# Notebook: a 75-residue minibinder against an S1 RNA-binding domain

Target, the S1 RNA-binding domain-containing protein from Coprobacillaceae: MEHRVKVGDIIDVTITGIQPYGAFASLPDHSSGLIHISEISDKFVRSVESFVHVGESIRVKVIDIDEVTHQAKLSLKAMHSAKESTKRA

Starting binder, the first parent sequence: SELEIAEYQYRTLAQDPRYREVAREILDIFRRNPDKSFDEVIDIIRRLAKEKGSKYWPEAYLFFKFDWEYVKRNR

The predicted pose of the binder on its target:
């Protein structure tokens, strides 16, 4: 049984590194990914380290996968946008 | 231009000394391939990221690729 992640999956990833442009993460299938700073929040993001920390496990959505390297484009903001779209006053 | 975007990405990544050598190697690939599109050069870098033993190559590749995707979307 294969354990590879795919586009659309909602998974827990471990933050492995933080840079001014985003956060690198390790996925459950041992592949790597990046949360680009533009994918952290729909709101203003002053710095990546205000949102995530090395060693932290966070829930993200896989929004793209490189089919050759199997490295993932990850989104934190997609988790919040989906929840907001279901809210009614 | 596309080369100017790659030069900006180089400077951004090279701020971290751990990535500086890889970032320069990637920029040199863009410079040696002036007739190729950004996406075509990204494919070359992708293959190198799979071949190189350095852990910094896969991460540098991800940054160049995904940052370019945002640049394209915002143009």
């Amino acid at each position: 049984m294969e354990h590879r992640v795919k586009v659309g999956d909602i998974i827990d990833v471990t933050i492995t590194g933080i840079q001014p442009y985003g956060a690198f993460a390790s996925l459950p299938d041992h592949s790597s990914g990046l949360i680009h700073i533009s994918e952290i929040s729909d709101k203003f993001v002053r710095s990546v380290e205000s949102f995530v920390h090395v060693g932290e496990s966070i829930r993200v959505k896989v929004i793209d996968i490189d089919e050759v390297t199997h490295q993932a484009k990850l989104s934190l903001k997609a988790m919040h946008s989906a929840k907001e779209s279901t809210k009614r006053a | 231009s596309e080369l100017e975007i790659a030069e900006y990405q180089y400077r951004t990544l090279a701020q971290d000394p751990r990535y500086r050598e890889v970032a320069r190697e990637i920029l040199d690939i863009f410079r040696r391939n002036p007739d190729k599109s950004f996406d075509e050069v990204i494919d070359i870098i992708r293959r190198l990221a799979k071949e190189k033993g350095s852990k910094y190559w896969p991460e540098a590749y991800l940054f160049f690729k995904f940052d370019w995707e945002y640049v394209k979307r915002n143009r």

Structures and outcomes alike are computed: each binding label rests on how a predicted structure's interface scored, not on a measurement.

## 1. Y70T

Round 1 carried one mutation in helix 4 of the binder, Y70T. It was predicted to be harmless, with affinity about unchanged, and the parent sequence stayed as it was. Binder Y70 had packed against target H36 and S38. T70 instead formed a hydrogen bond to target K73. A likely reading is that the new polar contact roughly made up for the lost aromatic packing.

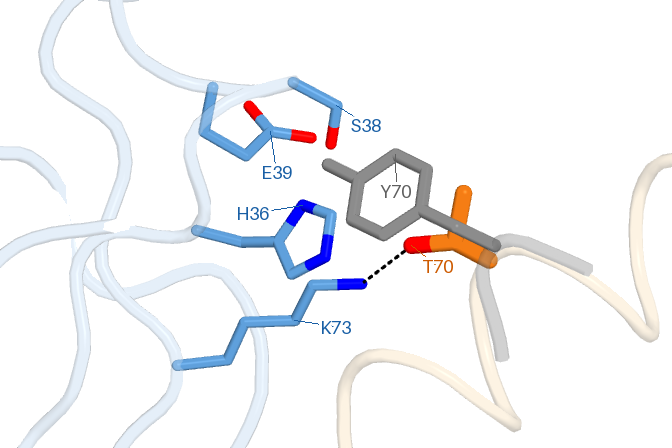
Close-up of Y70T, with the old side chain in gray, the new one in orange and target residues H36, S38, E39 and K73 in blue. In every panel, a dashed line is a polar contact in that particular model; the text follows the consensus of the predictions, so the two can differ.

## 2. D16T and P58H

This round paired D16T, in a binder loop, with P58H, in helix 4. The pair came out far behind in the prediction and was not kept. In the parent sequence, D16 hydrogen-bonded to target Q19, while the backbone at P58 hydrogen-bonded to target Q71. Neither new residue could be placed reliably, so their contacts are unknown. T16 is uncharged and shorter than aspartate, which may have weakened the link to Q19, but the two mutations cannot be judged separately.

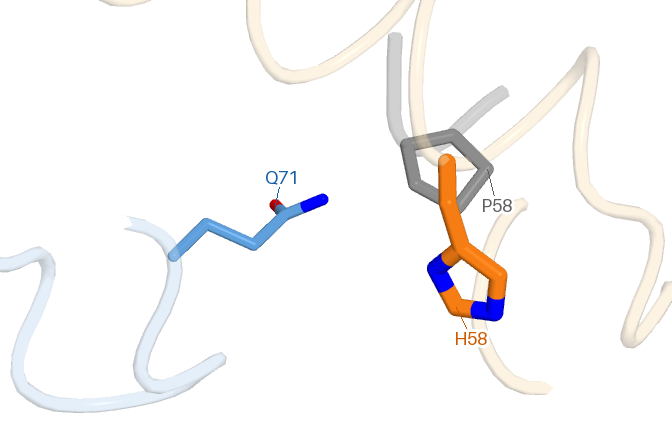
Close-up of P58H, with target residue Q71.

## 3. Y19H

Here a single mutation, Y19H, fell in helix 2. Predicted affinity decreased, and the parent sequence was retained. Y19 had only grazed target Q19 and F24, and the position of H19 was uncertain. Histidine is smaller and more polar than tyrosine, which may suit the neighborhood of F24 less well, though such slight contacts explain little of the result.

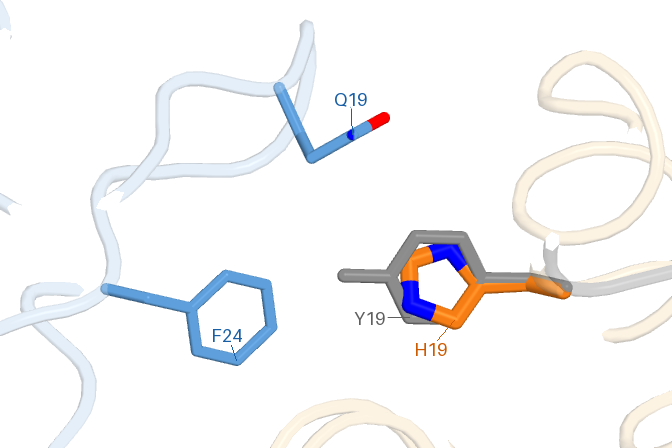
Close-up of Y19H, the variant laid onto the earlier design's pose, with target residues Q19 and F24.

## 4. E59D and F66M

Both mutations sat in helix 4: E59D and F66M. Together they were predicted to diminish binding, so neither was carried forward. E59 had packed on target F24, and F66 on target L34, A72 and K73. The model gave no dependable placement for D59 or M66. Aspartate is shorter than glutamate and methionine lacks an aromatic ring, so either contact could have suffered; which mattered more is unresolved.

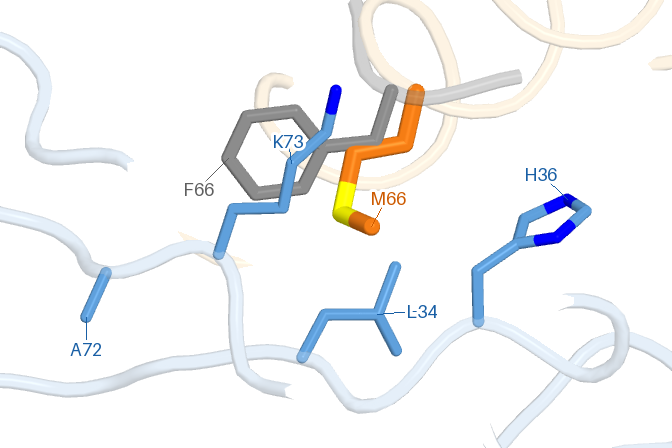
Close-up of F66M, with target residues L34, H36, A72 and K73.

## 5. L62N and K65Y

Round 5 combined L62N and K65Y, again in helix 4. The prediction was strongly harmful, and the parent sequence did not change. L62 had packed against target F24, G33, L34 and Q71, while K65 had formed a salt bridge with target D66. The replacements had no trustworthy pose. Asparagine is polar where leucine was greasy, and tyrosine lacks lysine's positive charge, so both changes plausibly hurt.

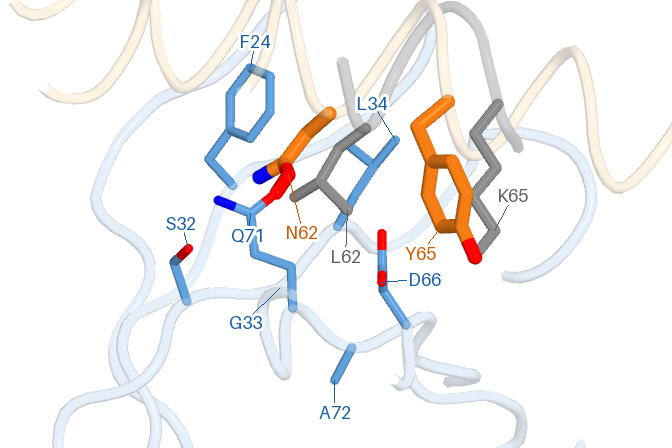
Close-up of L62N and K65Y, with target residues F24, S32, G33, L34, D66, Q71 and A72.

## 6. K65R

Position 65 in helix 4 was mutated alone, K65R. It was predicted to boost binding, and R65 entered the parent sequence. K65 had paired with target D66; R65 formed salt bridges with both D64 and D66. Elsewhere, binder R46 gained a salt bridge with D66 and gave up its packing on target T69. The likely reason for the gain is that arginine kept the positive charge and reached a second acidic residue.

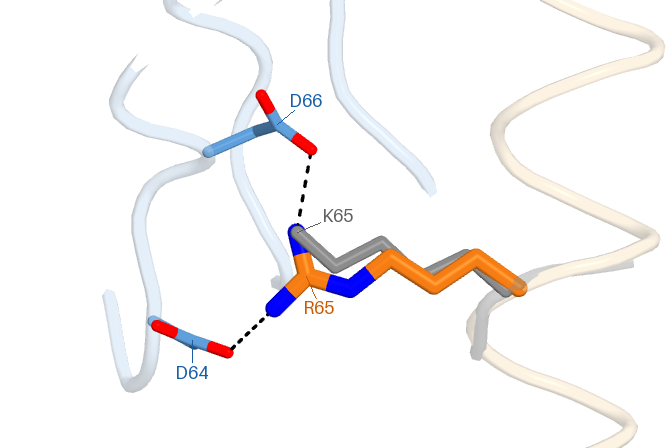
Close-up of K65R, with target residues D64 and D66.

## 7. E59T and F66H

The next pair was E59T and F66H, both in helix 4. Predicted affinity decreased sharply, and the mutations were dropped. E59 had been resting on target F24, and F66 on L34, A72 and K73. Where T59 and H66 would settle was unclear. Histidine is more polar than phenylalanine, a probable handicap beside L34, but the loss of E59 may have contributed too.

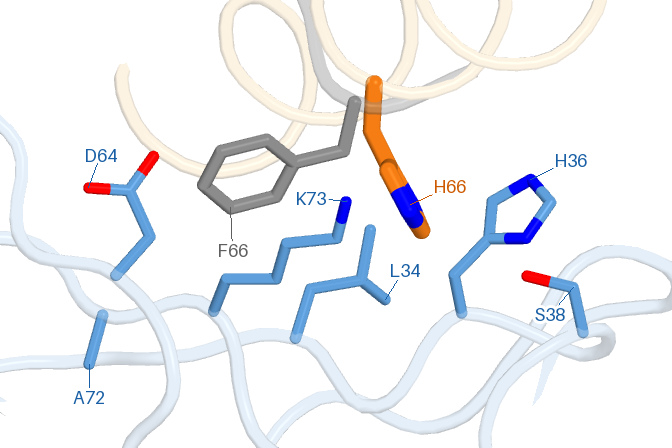
Close-up of F66H, the variant laid onto the earlier design's pose, with target residues L34, H36, S38, D64, A72 and K73.

## 8. Y19H and E59L

Y19H, in helix 2, was tested again, this time beside E59L in helix 4. The combination fell far behind in the prediction, leaving the parent sequence intact. Y19 had made marginal contact with target Q19 and F24; E59 had packed on F24. Neither H19 nor L59 was placed with confidence. Y19H had already looked harmful alone, so this round does not isolate the effect of E59L. Greasy L59 might have been expected to suit F24, yet it brought no visible rescue.

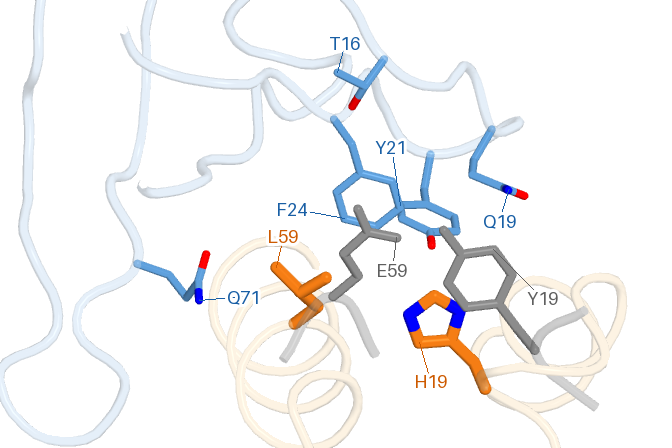
Close-up of E59L and Y19H, with target residues T16, Q19, Y21, F24 and Q71.

## 9. Y8F and D67E

Y8F, in helix 1, was joined by D67E, in helix 4. The pair came out ahead in the prediction, and both F8 and E67 were carried forward. Position 8 had no steady contact with the target before or after. D67 had hydrogen-bonded to target H36, and E67 did the same, as fits two acidic side chains. The contacts therefore do not explain the gain, nor can it be assigned to either mutation.

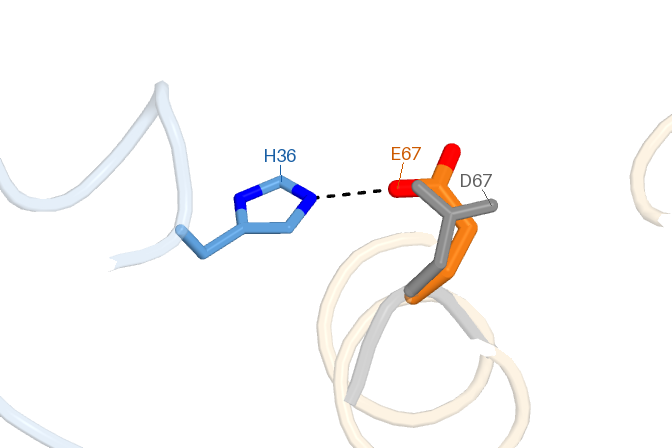
Close-up of D67E, with target residue H36.

## 10. Y61W and L62Y

Two neighbors in helix 4 changed together, Y61W and L62Y. The result was predicted to be severely harmful, and the parent sequence stood. Y61 had hydrogen-bonded to target D66 and packed on D66 and T69; L62 had packed on G33, L34 and Q71. The new aromatic residues lacked a reliable placement. Both are bulkier than what they replaced, so crowding is a plausible cause, without showing which one was at fault.

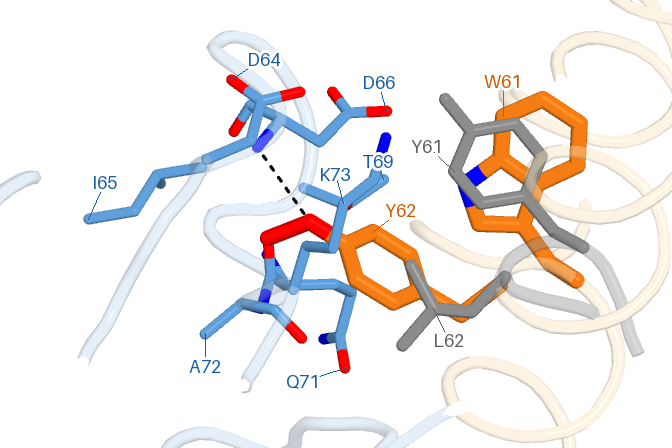
Close-up of L62Y and Y61W, with target residues D64, I65, D66, T69, Q71, A72 and K73.

## 11. K50R and P58R

Round 11 introduced two arginines, K50R in helix 3 and P58R in helix 4. Predicted affinity increased, and both joined the parent sequence. R50 packed on target V68, just as K50 had. At position 58, the backbone hydrogen bond to target Q71 survived, while the R58 side chain added packing on Q71 and a hydrogen bond to the backbone of T69. Those added contacts may account for the gain, though K50R was not tested apart.

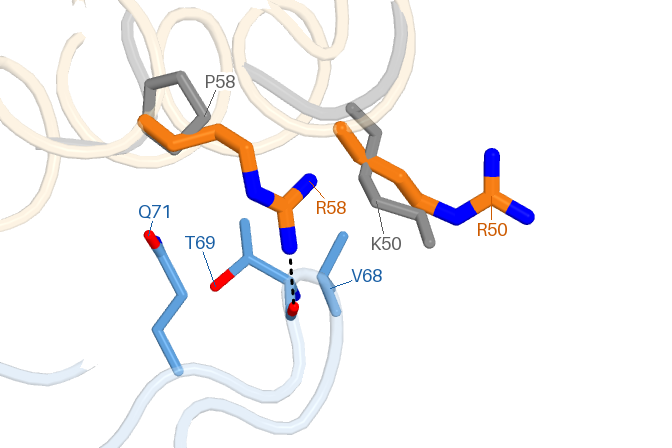
Close-up of P58R and K50R, with target residues V68, T69 and Q71.

## 12. A49L and F66N

A49L, in helix 3, was combined with F66N, in helix 4. Binding was predicted to diminish greatly, and neither mutation was kept. A49 had only brushed target T69, whereas F66 had packed on L34, A72 and K73. The poses of L49 and N66 were both doubtful. Polar asparagine is a poor match for the greasy side chain of L34, a likely part of the problem, but A49L may also have done harm.

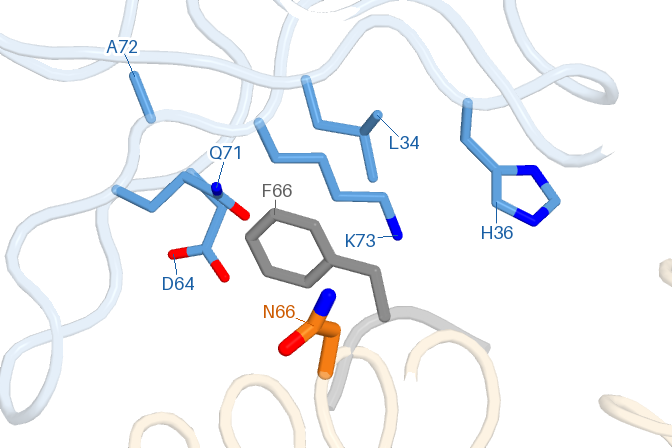
Close-up of F66N, with target residues L34, H36, D64, Q71, A72 and K73.

## 13. F66L and E69Y

In helix 4, F66L was paired with E69Y. The pair was predicted to be very harmful, and the parent sequence was unchanged. F66 had packed on target L34, A72 and K73. E69 had formed a salt bridge with K73 while lying near the like-charged D64. Neither replacement settled into a dependable pose. Tyrosine cannot supply glutamate's negative charge to K73, which may have counted against E69Y; F66L could not be judged from this pair.

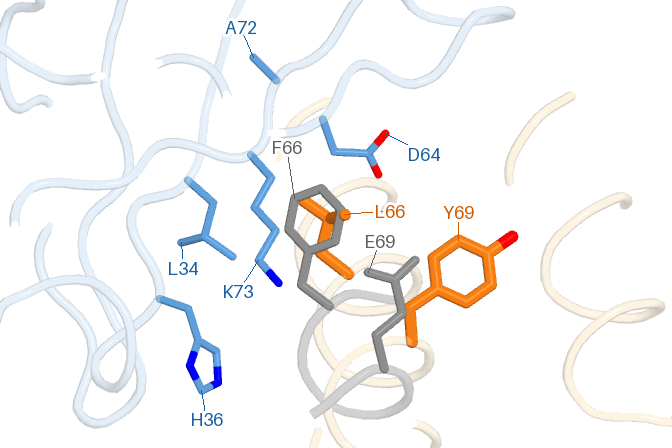
Close-up of F66L and E69Y, with target residues L34, H36, D64, A72 and K73.

## 14. F63Y and F66L

F66L returned, now with F63Y, also in helix 4. This time the pair was predicted to be helpful, and Y63 and L66 became part of the parent sequence. Y63 still packed on target Y21, as F63 had. L66 held on to L34 and K73 but not A72, and binder L62 no longer packed on F24. Leucine is still greasy, which fits its place beside L34, but the net loss of contacts leaves the gain unexplained.

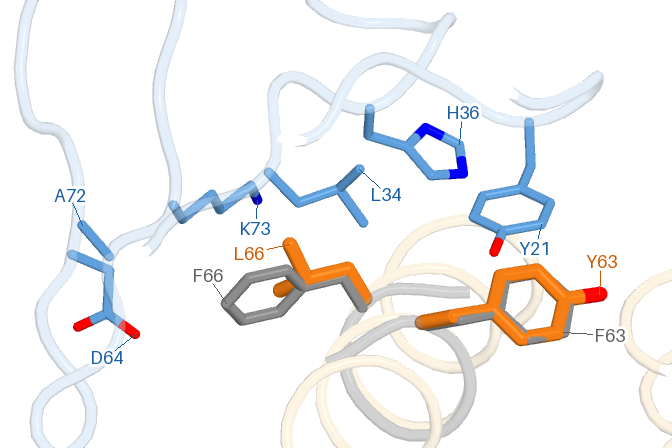
Close-up of F66L and F63Y, with target residues Y21, L34, H36, D64, A72 and K73.

## 15. E59D and L66H

E59D reappeared in helix 4, accompanied by L66H. Together they ranked far behind in predicted affinity, so E59 and L66 remained. E59 had packed on target F24, and L66 on L34 and K73. No firm position emerged for D59 or H66. Swapping greasy leucine for more polar histidine probably weakened the fit beside L34, with the shorter D59 a possible second cause.

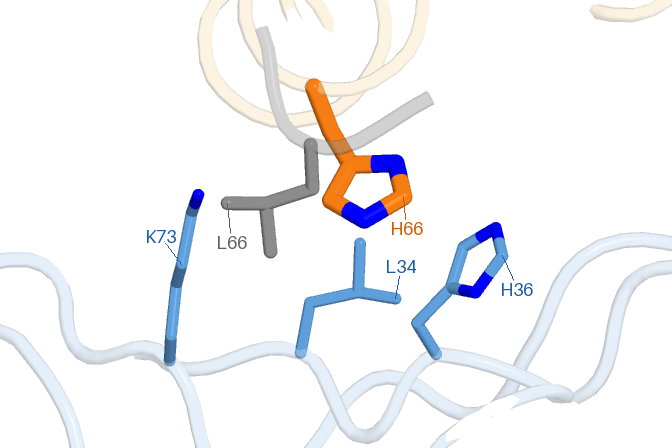
Close-up of L66H, with target residues L34, H36 and K73.

## 16. D16N and Y19F

This round changed the loop residue D16 and the helix 2 residue Y19, as D16N and Y19F. It was predicted to be highly damaging, and the parent sequence was kept. D16 had hydrogen-bonded to target Q19; N16 made only slight contact there. F19 touched Q19 and Y21 lightly, where Y19 had grazed Q19 and F24. Losing the D16 hydrogen bond is the clearest change, and may reflect the loss of aspartate's charge, but Y19F could have contributed.

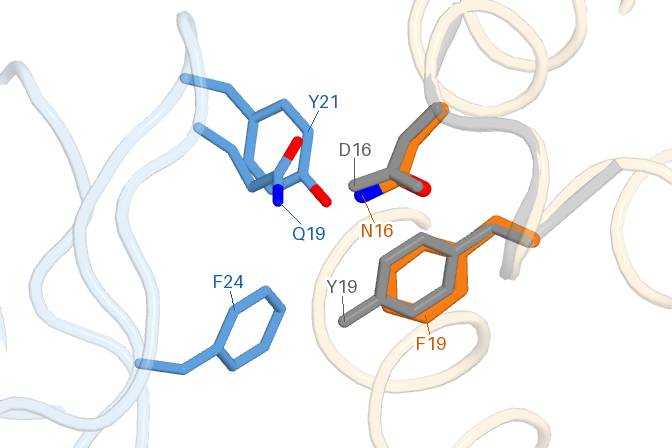
Close-up of Y19F and D16N, with target residues Q19, Y21 and F24.

## 17. Q15A and L66N

Q15A, in helix 1, was tried with L66N, in helix 4. Predicted affinity dropped heavily, and both mutations were left out. Q15 had scarcely met target P20, while L66 had packed on L34 and K73. A15 and N66 could not be positioned confidently. The polar asparagine likely suited L34 less well than leucine did, although the share due to Q15A is unknown.

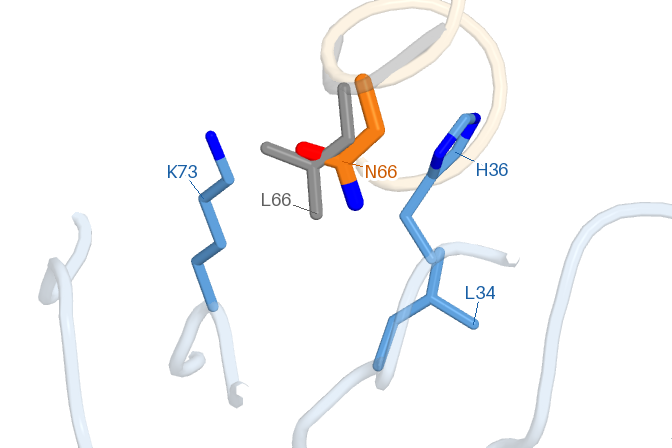
Close-up of L66N, the variant laid onto the earlier design's pose, with target residues L34, H36 and K73.

## The final design and what this target wants

The best design was the parent sequence left by round 14, carrying Y8F, K50R, P58R, F63Y, K65R, F66L and D67E. It was predicted to bind far better than the starting design.

Final binder: SELEIAEFQYRTLAQDPRYREVAREILDIFRRNPDKSFDEVIDIIRRLAREKGSKYWREAYLYFRLEWEYVKRNR

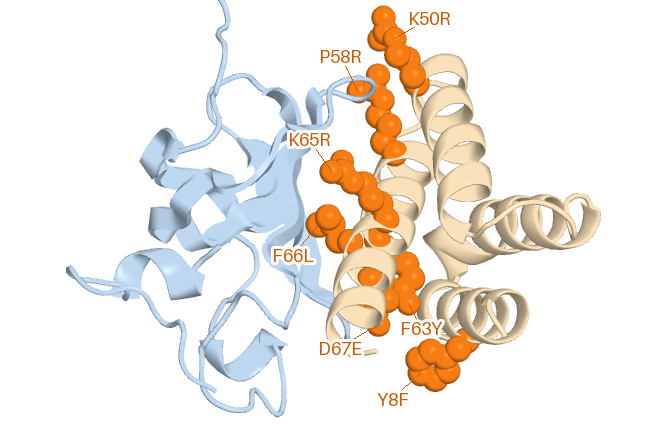
The whole final complex, with the target in pale blue, the binder in pale orange and the side chains that differ from the start as orange spheres.

The predictions favor a binder whose helix 4 carries most of the interface. At its center, position 62 should stay leucine, packed on target G33, L34 and Q71; the pairs containing asparagine or tyrosine there did badly. Position 66 wants a greasy side chain beside L34. Phenylalanine served, and leucine was accepted with F63Y but not with E69Y, while every pair that put histidine or asparagine there fell far behind.

Around that center, charge matters. Arginine at 65 is the best-supported choice, since K65R was helpful alone and faced target D64 and D66. An acidic residue at 67 can hydrogen-bond to H36, and glutamate at 69 can pair with K73. Arginine at 58 looks favorable, though it was tested only with K50R.

At the edges, the predictions favor keeping D16 near target Q19, Y19 in helix 2 and E59 against F24; every round that changed any of them lost ground, though only Y19H was tested alone. Position 70 is more forgiving, as Y70T made little difference. The main things to avoid are polar replacements at 62 and 66, and loss of the positive charge at 65.